Engineer: The target is the HicB-family antitoxin of a toxin-antitoxin system: MRYVYPAVFTPEENGQFTVNFPDLESCYTCGDDLVDALYMAEDVLAMTLVSYENNSTPIPTPSKKLSLEDGEFQNFIVCDTDSYRKQNIFIH

The starting nanobody, numbered sequentially along its chain: QVQLVESGGGVVQPGRSLRLSCAASGFTISLNTMGWYRQAPGKQRELVARIYQITYIINYADSVKGRFTISRDNSKNTMYLQMNSLKPEDTAVYYCAARPRWVPRPGRDYWGQGTQVTVSS

Co-folded model of the target and the binder:
């Protein structure tokens, strides 16, 4: 299935970022720069939603606008759980 | 207890090839974003190649594009770096790294001890 969720990007030292998905429990990651953080965000989102699908966990409705602190920004992350299942050796 | 062990380094002439291996224990490489880094004397450690677990996206440093190839063998829990057309500027200690999936803050990667690659000028 295709999903879109907003993520909060928090700038850290040396151009690094932390990434959090407020709509999804325990869905967070980080990256060494913005490009890396965007790739990691897609990875963690896909992994989380595959787990939700496998466990029949209710899929939360994505927020449209997140509450942000100073220096944070929001970006929408797209993933496709079917693409994830096809591309890699799937480990349970 | 996560452990990464690099091997395959050595001394080679310019234009030759080497293949580095990174054997992992304590975790499964296919469940993690994996990367190769290098550090030359007096320089900062730099990314060489990274493969993202979920999307299968591979990111190479511009200086190695077209010459180096990252790959994995999940049945051996081992990552590889094929290094072709080696140049003196590729001389460095090469490290493999594994990024935990649920990392709340940067700087939490697991690192190997490194393997030396020396390209004779």
């Amino acid at each position: 299935m295709r999903y879109v969720y907003p993520a909060v990007f928090t700038p850290e030292e040396n151009g690094q970022f932390t990434v959090n998905f407020p709509d999804l429990e325990s869905c967070y990651t980080c990256g060494d720069d913005l490009v890396d953080a965007l790739y990691m965000a897609e990875d963690v989102l896909a992994m989380t939603l595959v787990s939700y699908e496998n466990n029949s966990t209710p899929i939360p409705t994505p927020s449209k606008k997140l509450s942000l602190e100073d220096g944070e920004f929001q970006n929408f992350i797209v993933c496709d759980t079917d693409s994830y299942r096809k591309q890699n050796i799937f480990i349970h | 207890q996560v452990q990464l062990v690099e091997s395959g380094g050595g001394v080679v002439q310019p234009g030759r090839s080497l293949r580095l291996s990174c054997a992992a224990s304590g975790f499964t490489i296919s469940l993690n974003t994996m990367g190769w880094y290098r550090q030359a004397p007096g320089k900062q450690r730099e990314l060489v190649a990274r493969i993202y677990q979920i999307t299968y996206i591979i990111n190479y440093a511009d200086s190695v594009k077209g010459r180096f190839t990252i790959s994995r063998d999940n049945s051996k829990n081992t990552m590889y770096l094929q290094m072709n057309s080696l140049k003196p500027e590729d001389t460095a200690v090469y490290y493999c790294a594994a990024r935990p999936r649920w990392v709340p803050r940067p700087g939490r990667d697991y690192w190997g001890q490194g393997t030396q690659v020396t390209v004779s000028s």

Analyst: Every structure and binding effect here is predicted by a model, not measured.

Engineer: The first variant combines R50Y and Y56T in the binder's CDR2. Arg50 forms salt bridges with target Asp32 and Asp36, while Tyr56 grazes target Gln87. What happens to complex formation?

Analyst: It is predicted to be disfavored, so the starting design remains the parent. No reliable pose emerges. Losing a positive charge beside two aspartates is a plausible cause, though the paired swaps cannot be separated.

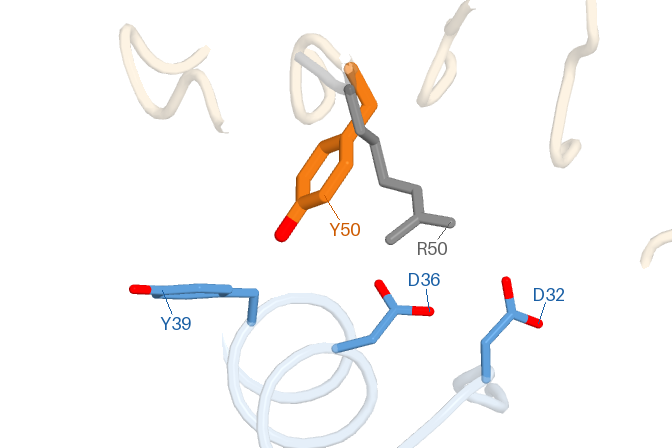
R50Y laid onto the parent's pose, with the old side chain gray, the new one orange, and target Asp32, Asp36 and Tyr39 blue. Here and below, any dashes link polar atoms that lie close in one sampled model; the text goes by what most predictions agree on, which may be fewer bonds.

Engineer: In CDR3, Val103 rests against target Cys30. What is the expected outcome of V103S?

Analyst: Probably unchanged binding, and the parent stays. Serine only brushes target Thr29 and Cys30, which suggests that the valine's packing contributes little.

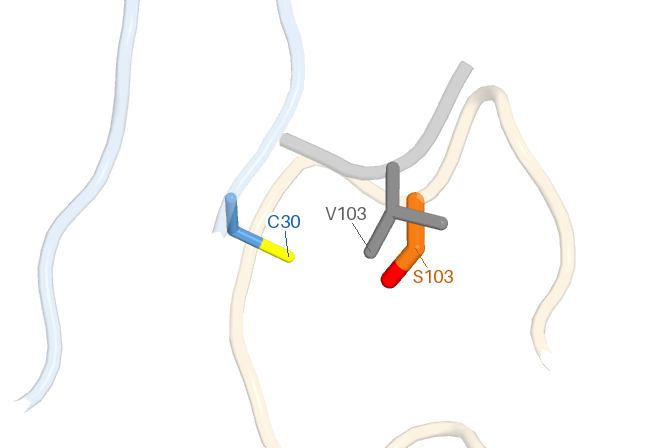
V103S beside target Cys30.

Engineer: Arg101, also in CDR3, lies against target Met47. Would R101G bind more weakly than the parent, or more strongly?

Analyst: Far more weakly, most likely, and the model cannot place it with confidence. Glycine leaves no side chain to cover the methionine and may also loosen the loop.

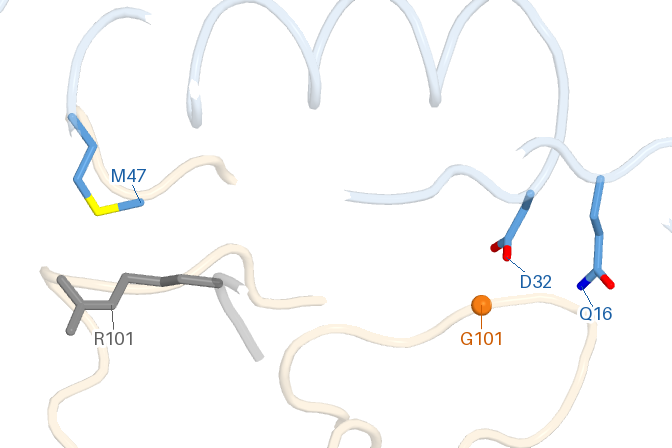
R101G on the parent's pose, with target Gln16, Asp32 and Met47.

Engineer: CDR3's Arg99 makes salt bridges to target Asp32 and Asp36 and leans on Met40. How would R99H change engagement?

Analyst: It is predicted to weaken engagement greatly, leaving no dependable pose. Histidine is shorter and mostly neutral, so it probably cannot hold both carboxylates.

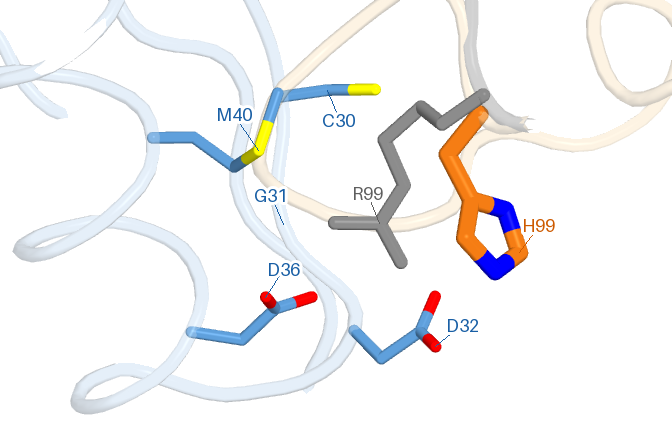
R99H on the parent's pose, near target Asp32, Asp36 and Met40.

Engineer: Tyr52 in CDR2 hydrogen-bonds to target Asp36 and nestles against that residue, Tyr39 and Met40. Does Y52V bind less well than the parent?

Analyst: Yes, far less well in the prediction. Its placement is uncertain, but valine lacks both the hydroxyl and the broad ring that seem to suit this face of the target helix.

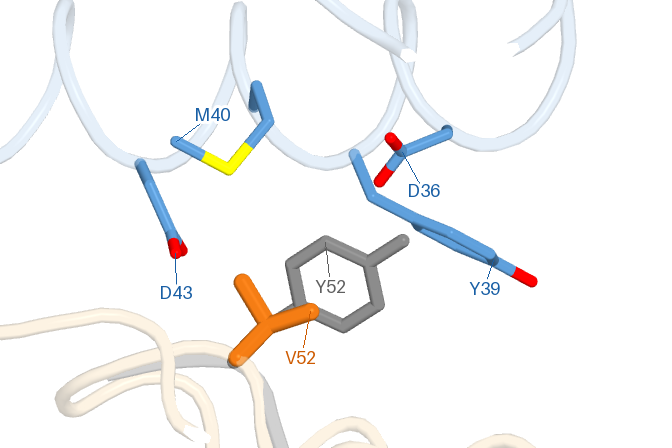
Y52V on the parent's pose, facing target Asp36, Tyr39, Met40 and Asp43.

Engineer: R99S puts serine where the binder's arginine meets target Asp32, Asp36 and Met40. Would you keep it or drop it?

Analyst: Drop it; predicted binding suffers badly, and no pose is trustworthy. With histidine and serine both failing, polarity alone looks insufficient. The site probably needs reach and positive charge.

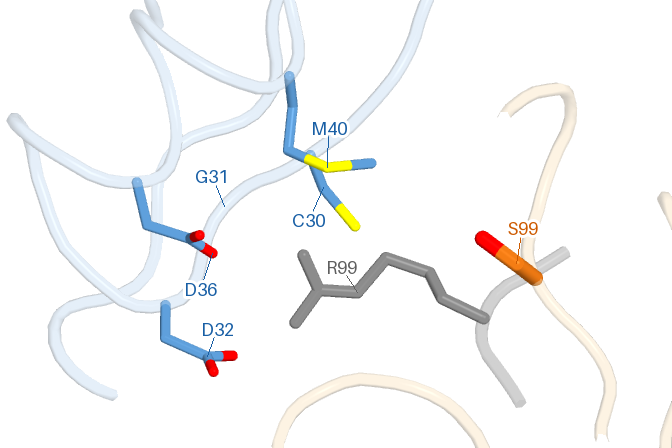
R99S with target Asp32, Asp36 and Met40.

Engineer: Trp102 in CDR3 sits against target Val44 and Met47. What does W102Q do to complex formation?

Analyst: It is predicted to be favored, and this variant becomes the parent. Gln102 hydrogen-bonds to the backbone of target Ser26 and lies against Tyr28 and Met47. A slimmer side chain may fit more easily than the indole between the target's strand and helix.

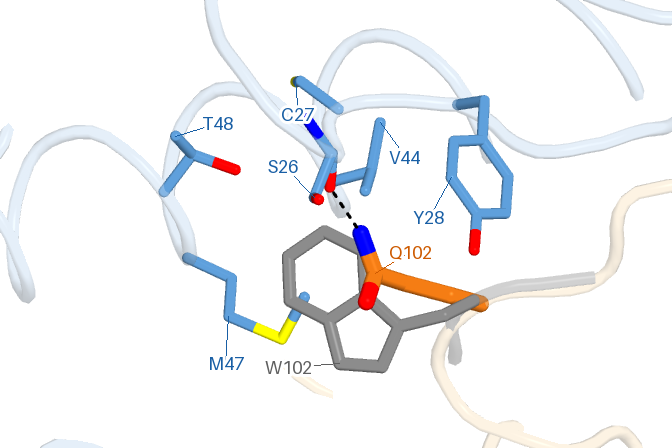
W102Q among target Ser26, Tyr28, Val44 and Met47.

Engineer: Further along CDR3, Pro106 contacts target Gln16 and Cys30. What do you expect from P106L?

Analyst: Probably diminished binding, so proline stays. Leucine still reaches target Gln16 but loses Cys30. Proline's ring restricts the backbone and may hold the loop against both target strands.

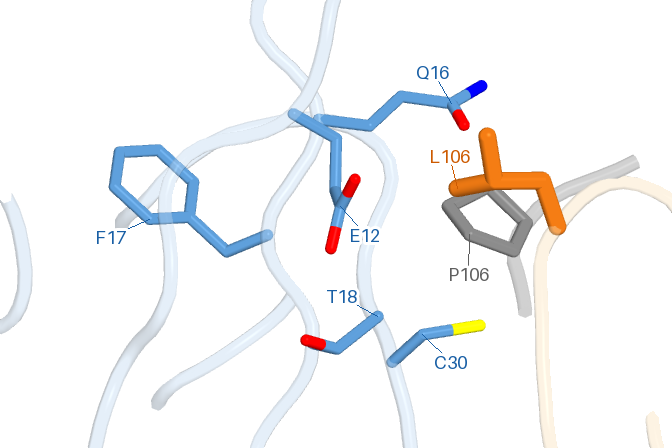
P106L near target Gln16, Thr18 and Cys30.

Engineer: Q102L replaces the binder glutamine that bonds to target Ser26 and touches Tyr28 and Met47. Weaker or stronger?

Analyst: Probably neither; the two are roughly equal, and Gln102 is retained. Leucine contacts just target Tyr28, so the hydrogen bond appears dispensable. The earlier gain may owe more to shedding tryptophan's bulk.

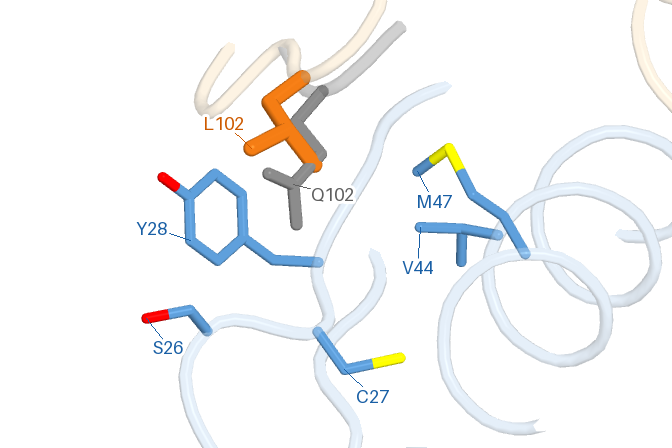
Q102L with target Ser26, Tyr28 and Met47.

Engineer: R101K keeps the charge where the binder's arginine meets target Met47. How does engagement change?

Analyst: It weakens in the model, so the parent stands. Lysine lies against target Asp43, Val44 and Met47, with a backbone hydrogen bond to Thr29. But CDR2's contacts change too: binder Thr55 loses its hydrogen bonds to target Asp43, and binder Ile54 leaves target Met47 while gaining a backbone bond to Gln87. Those losses may outweigh the gains.

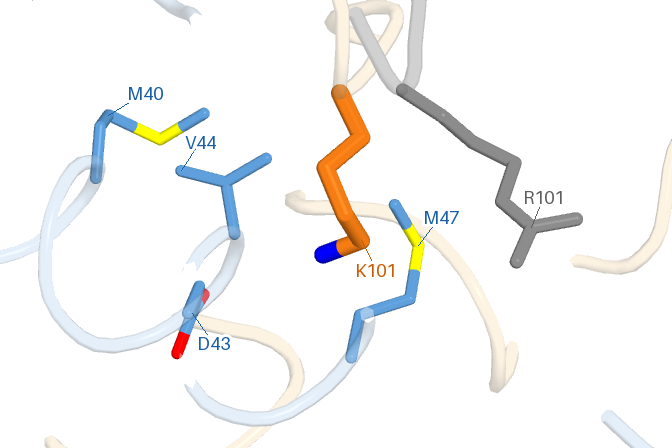
R101K beside target Met40, Asp43, Val44 and Met47.

Engineer: Now take T33K with P106L. Thr33 in CDR1 touches target Met40, and Pro106 touches target Gln16 and Cys30. Does this variant bind less well?

Analyst: Yes, it is predicted to bind far less well, with no convincing pose. P106L alone costs less, so T33K probably adds harm. A long, charged side chain may crowd the methionine where a small threonine fits.

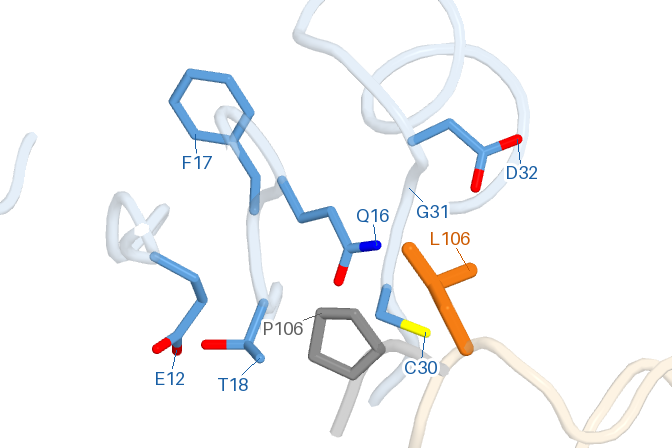
P106L in the paired variant, with target Gln16, Cys30 and Asp32.

Engineer: Y52A comes with P106F. The binder's tyrosine bonds to target Asp36 and covers Tyr39 and Met40, while its proline meets target Gln16 and Cys30. Keep or drop?

Analyst: Drop it; computed binding falls sharply and the pose is unresolved. Alanine removes the tyrosine's ring and hydroxyl, and phenylalanine removes the proline's constraint. Earlier swaps suggest both positions are sensitive, but their shares here are unknown.

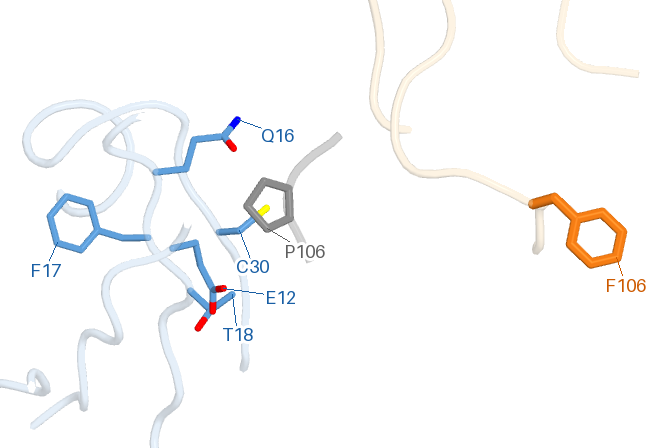
P106F on the parent's pose, near target Gln16, Thr18 and Cys30.

Engineer: Q53A and Y56G both fall in CDR2. Gln53 makes a backbone hydrogen bond to target Asp43, and in this parent Tyr56 rests on target Gln87 and Ile89. How does complex formation respond?

Analyst: It is predicted to be favored, and both swaps join the parent. Ala53 keeps the backbone bond, which needs no particular side chain, while Gly56 has no consistent target contact. The contacts don't explain the gain, and neither swap can be credited alone.

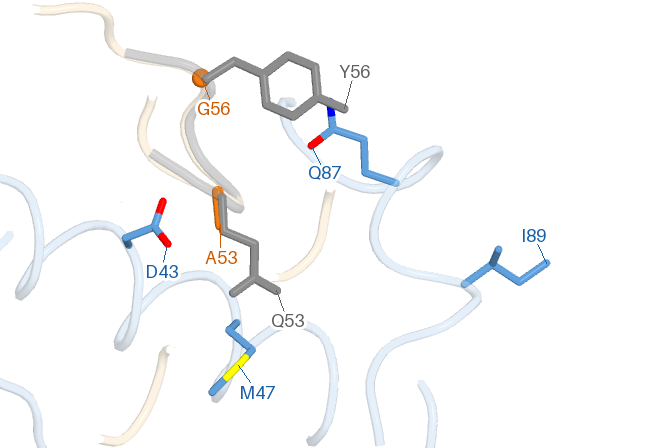
Q53A and Y56G with target Asp43, Met47, Gln87 and Ile89.

Engineer: Binder Arg101 now has a backbone hydrogen bond to target Thr29 as well as its Met47 contact. What is the expected outcome of R101V?

Analyst: Probably much improved binding, and it is carried forward. Valine keeps the backbone bond and fits against target Asp43, Val44 and Met47, although binder Val103 loses touch with target Cys30. This largely nonpolar patch seems to prefer a compact hydrophobic side chain. Glycine would leave it empty, while lysine reaches the same residues with extra length and a charge that is costly to bury.

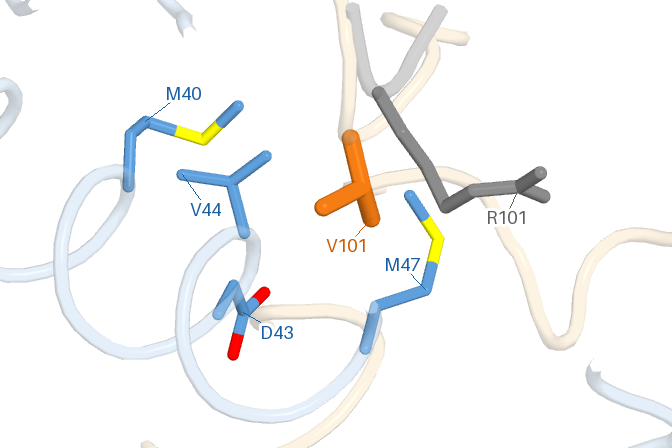
R101V against target Met40, Asp43, Val44 and Met47.

Engineer: Consider R50N with P104F. Binder Arg50 pairs with target Asp32 and Asp36, and CDR3's Pro104 lies on target Tyr28. Weaker or stronger than the parent?

Analyst: Much weaker, most likely, with no credible placement. Asparagine cannot form the salt bridges, and phenylalanine could crowd the tyrosine or reshape the loop. Either swap, or both, could be responsible.

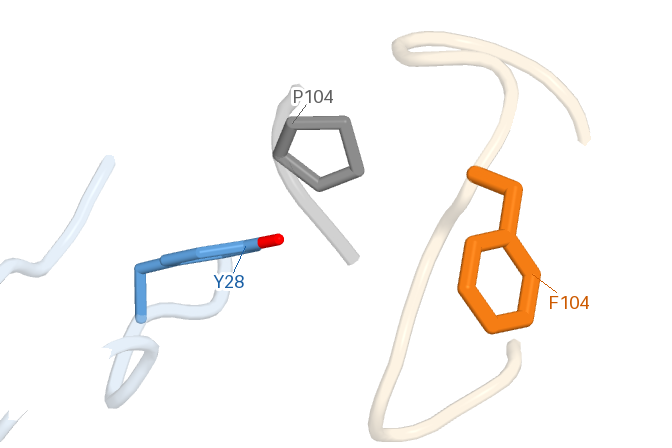
P104F on the parent's pose, beside target Tyr28.

Engineer: Ile54 in CDR2 has a backbone hydrogen bond to target Asp43 and contacts that residue, Met47, Tyr84 and Ile89. How would I54V change engagement?

Analyst: It is predicted to leave engagement about the same, so isoleucine stays. Valine keeps everything except the contact with target Met47, which appears to matter little from this position.

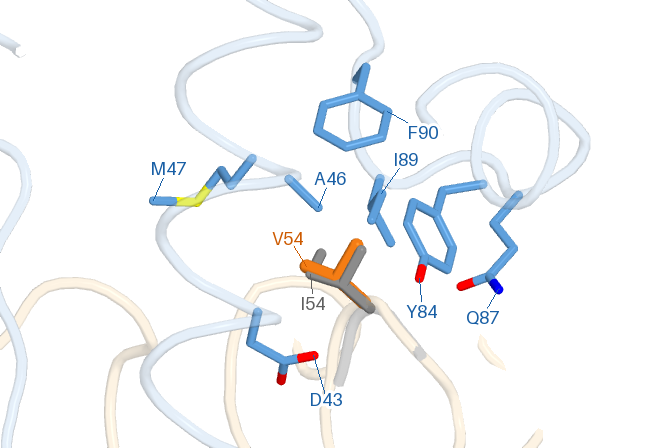
I54V among target Asp43, Met47, Tyr84 and Ile89.

Engineer: Which design ranks best overall?

Analyst: The one carrying Q53A, Y56G, R101V and W102Q. It is predicted to bind far better than the start, and its interface is modelled with confidence: QVQLVESGGGVVQPGRSLRLSCAASGFTISLNTMGWYRQAPGKQRELVARIYAITGIINYADSVKGRFTISRDNSKNTMYLQMNSLKPEDTAVYYCAARPVQVPRPGRDYWGQGTQVTVSS

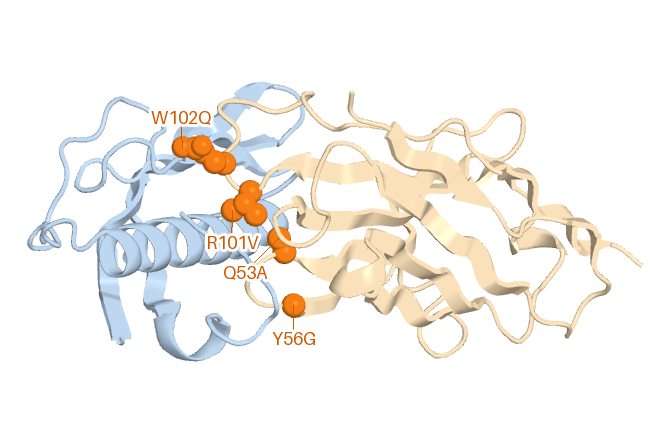
The final complex, with the target pale blue, the binder pale orange and side chains that differ from the start as orange spheres.

Engineer: What does this target want from a binder?

Analyst: The predictions favor long, positive side chains facing target Asp32 and Asp36. The case is clearest for binder Arg99, since Arg50 changes only in paired swaps. They also favor binder Tyr52 against the target helix, and probably a small residue at 33 beside target Met40. The binder's 53 to 55 stretch holds target Asp43 largely through backbone hydrogen bonds, with either isoleucine or valine serving at 54.

In CDR3, they favor compact, hydrophobic Val101 against target Val44 and Met47, a medium-sized glutamine or leucine at 102, and proline at 106 and possibly 104. Position 103 accepts valine or serine. They argue against glycine or a long, charged residue at 101, tryptophan at 102, and stripping the charge from 99 or the tyrosine from 52.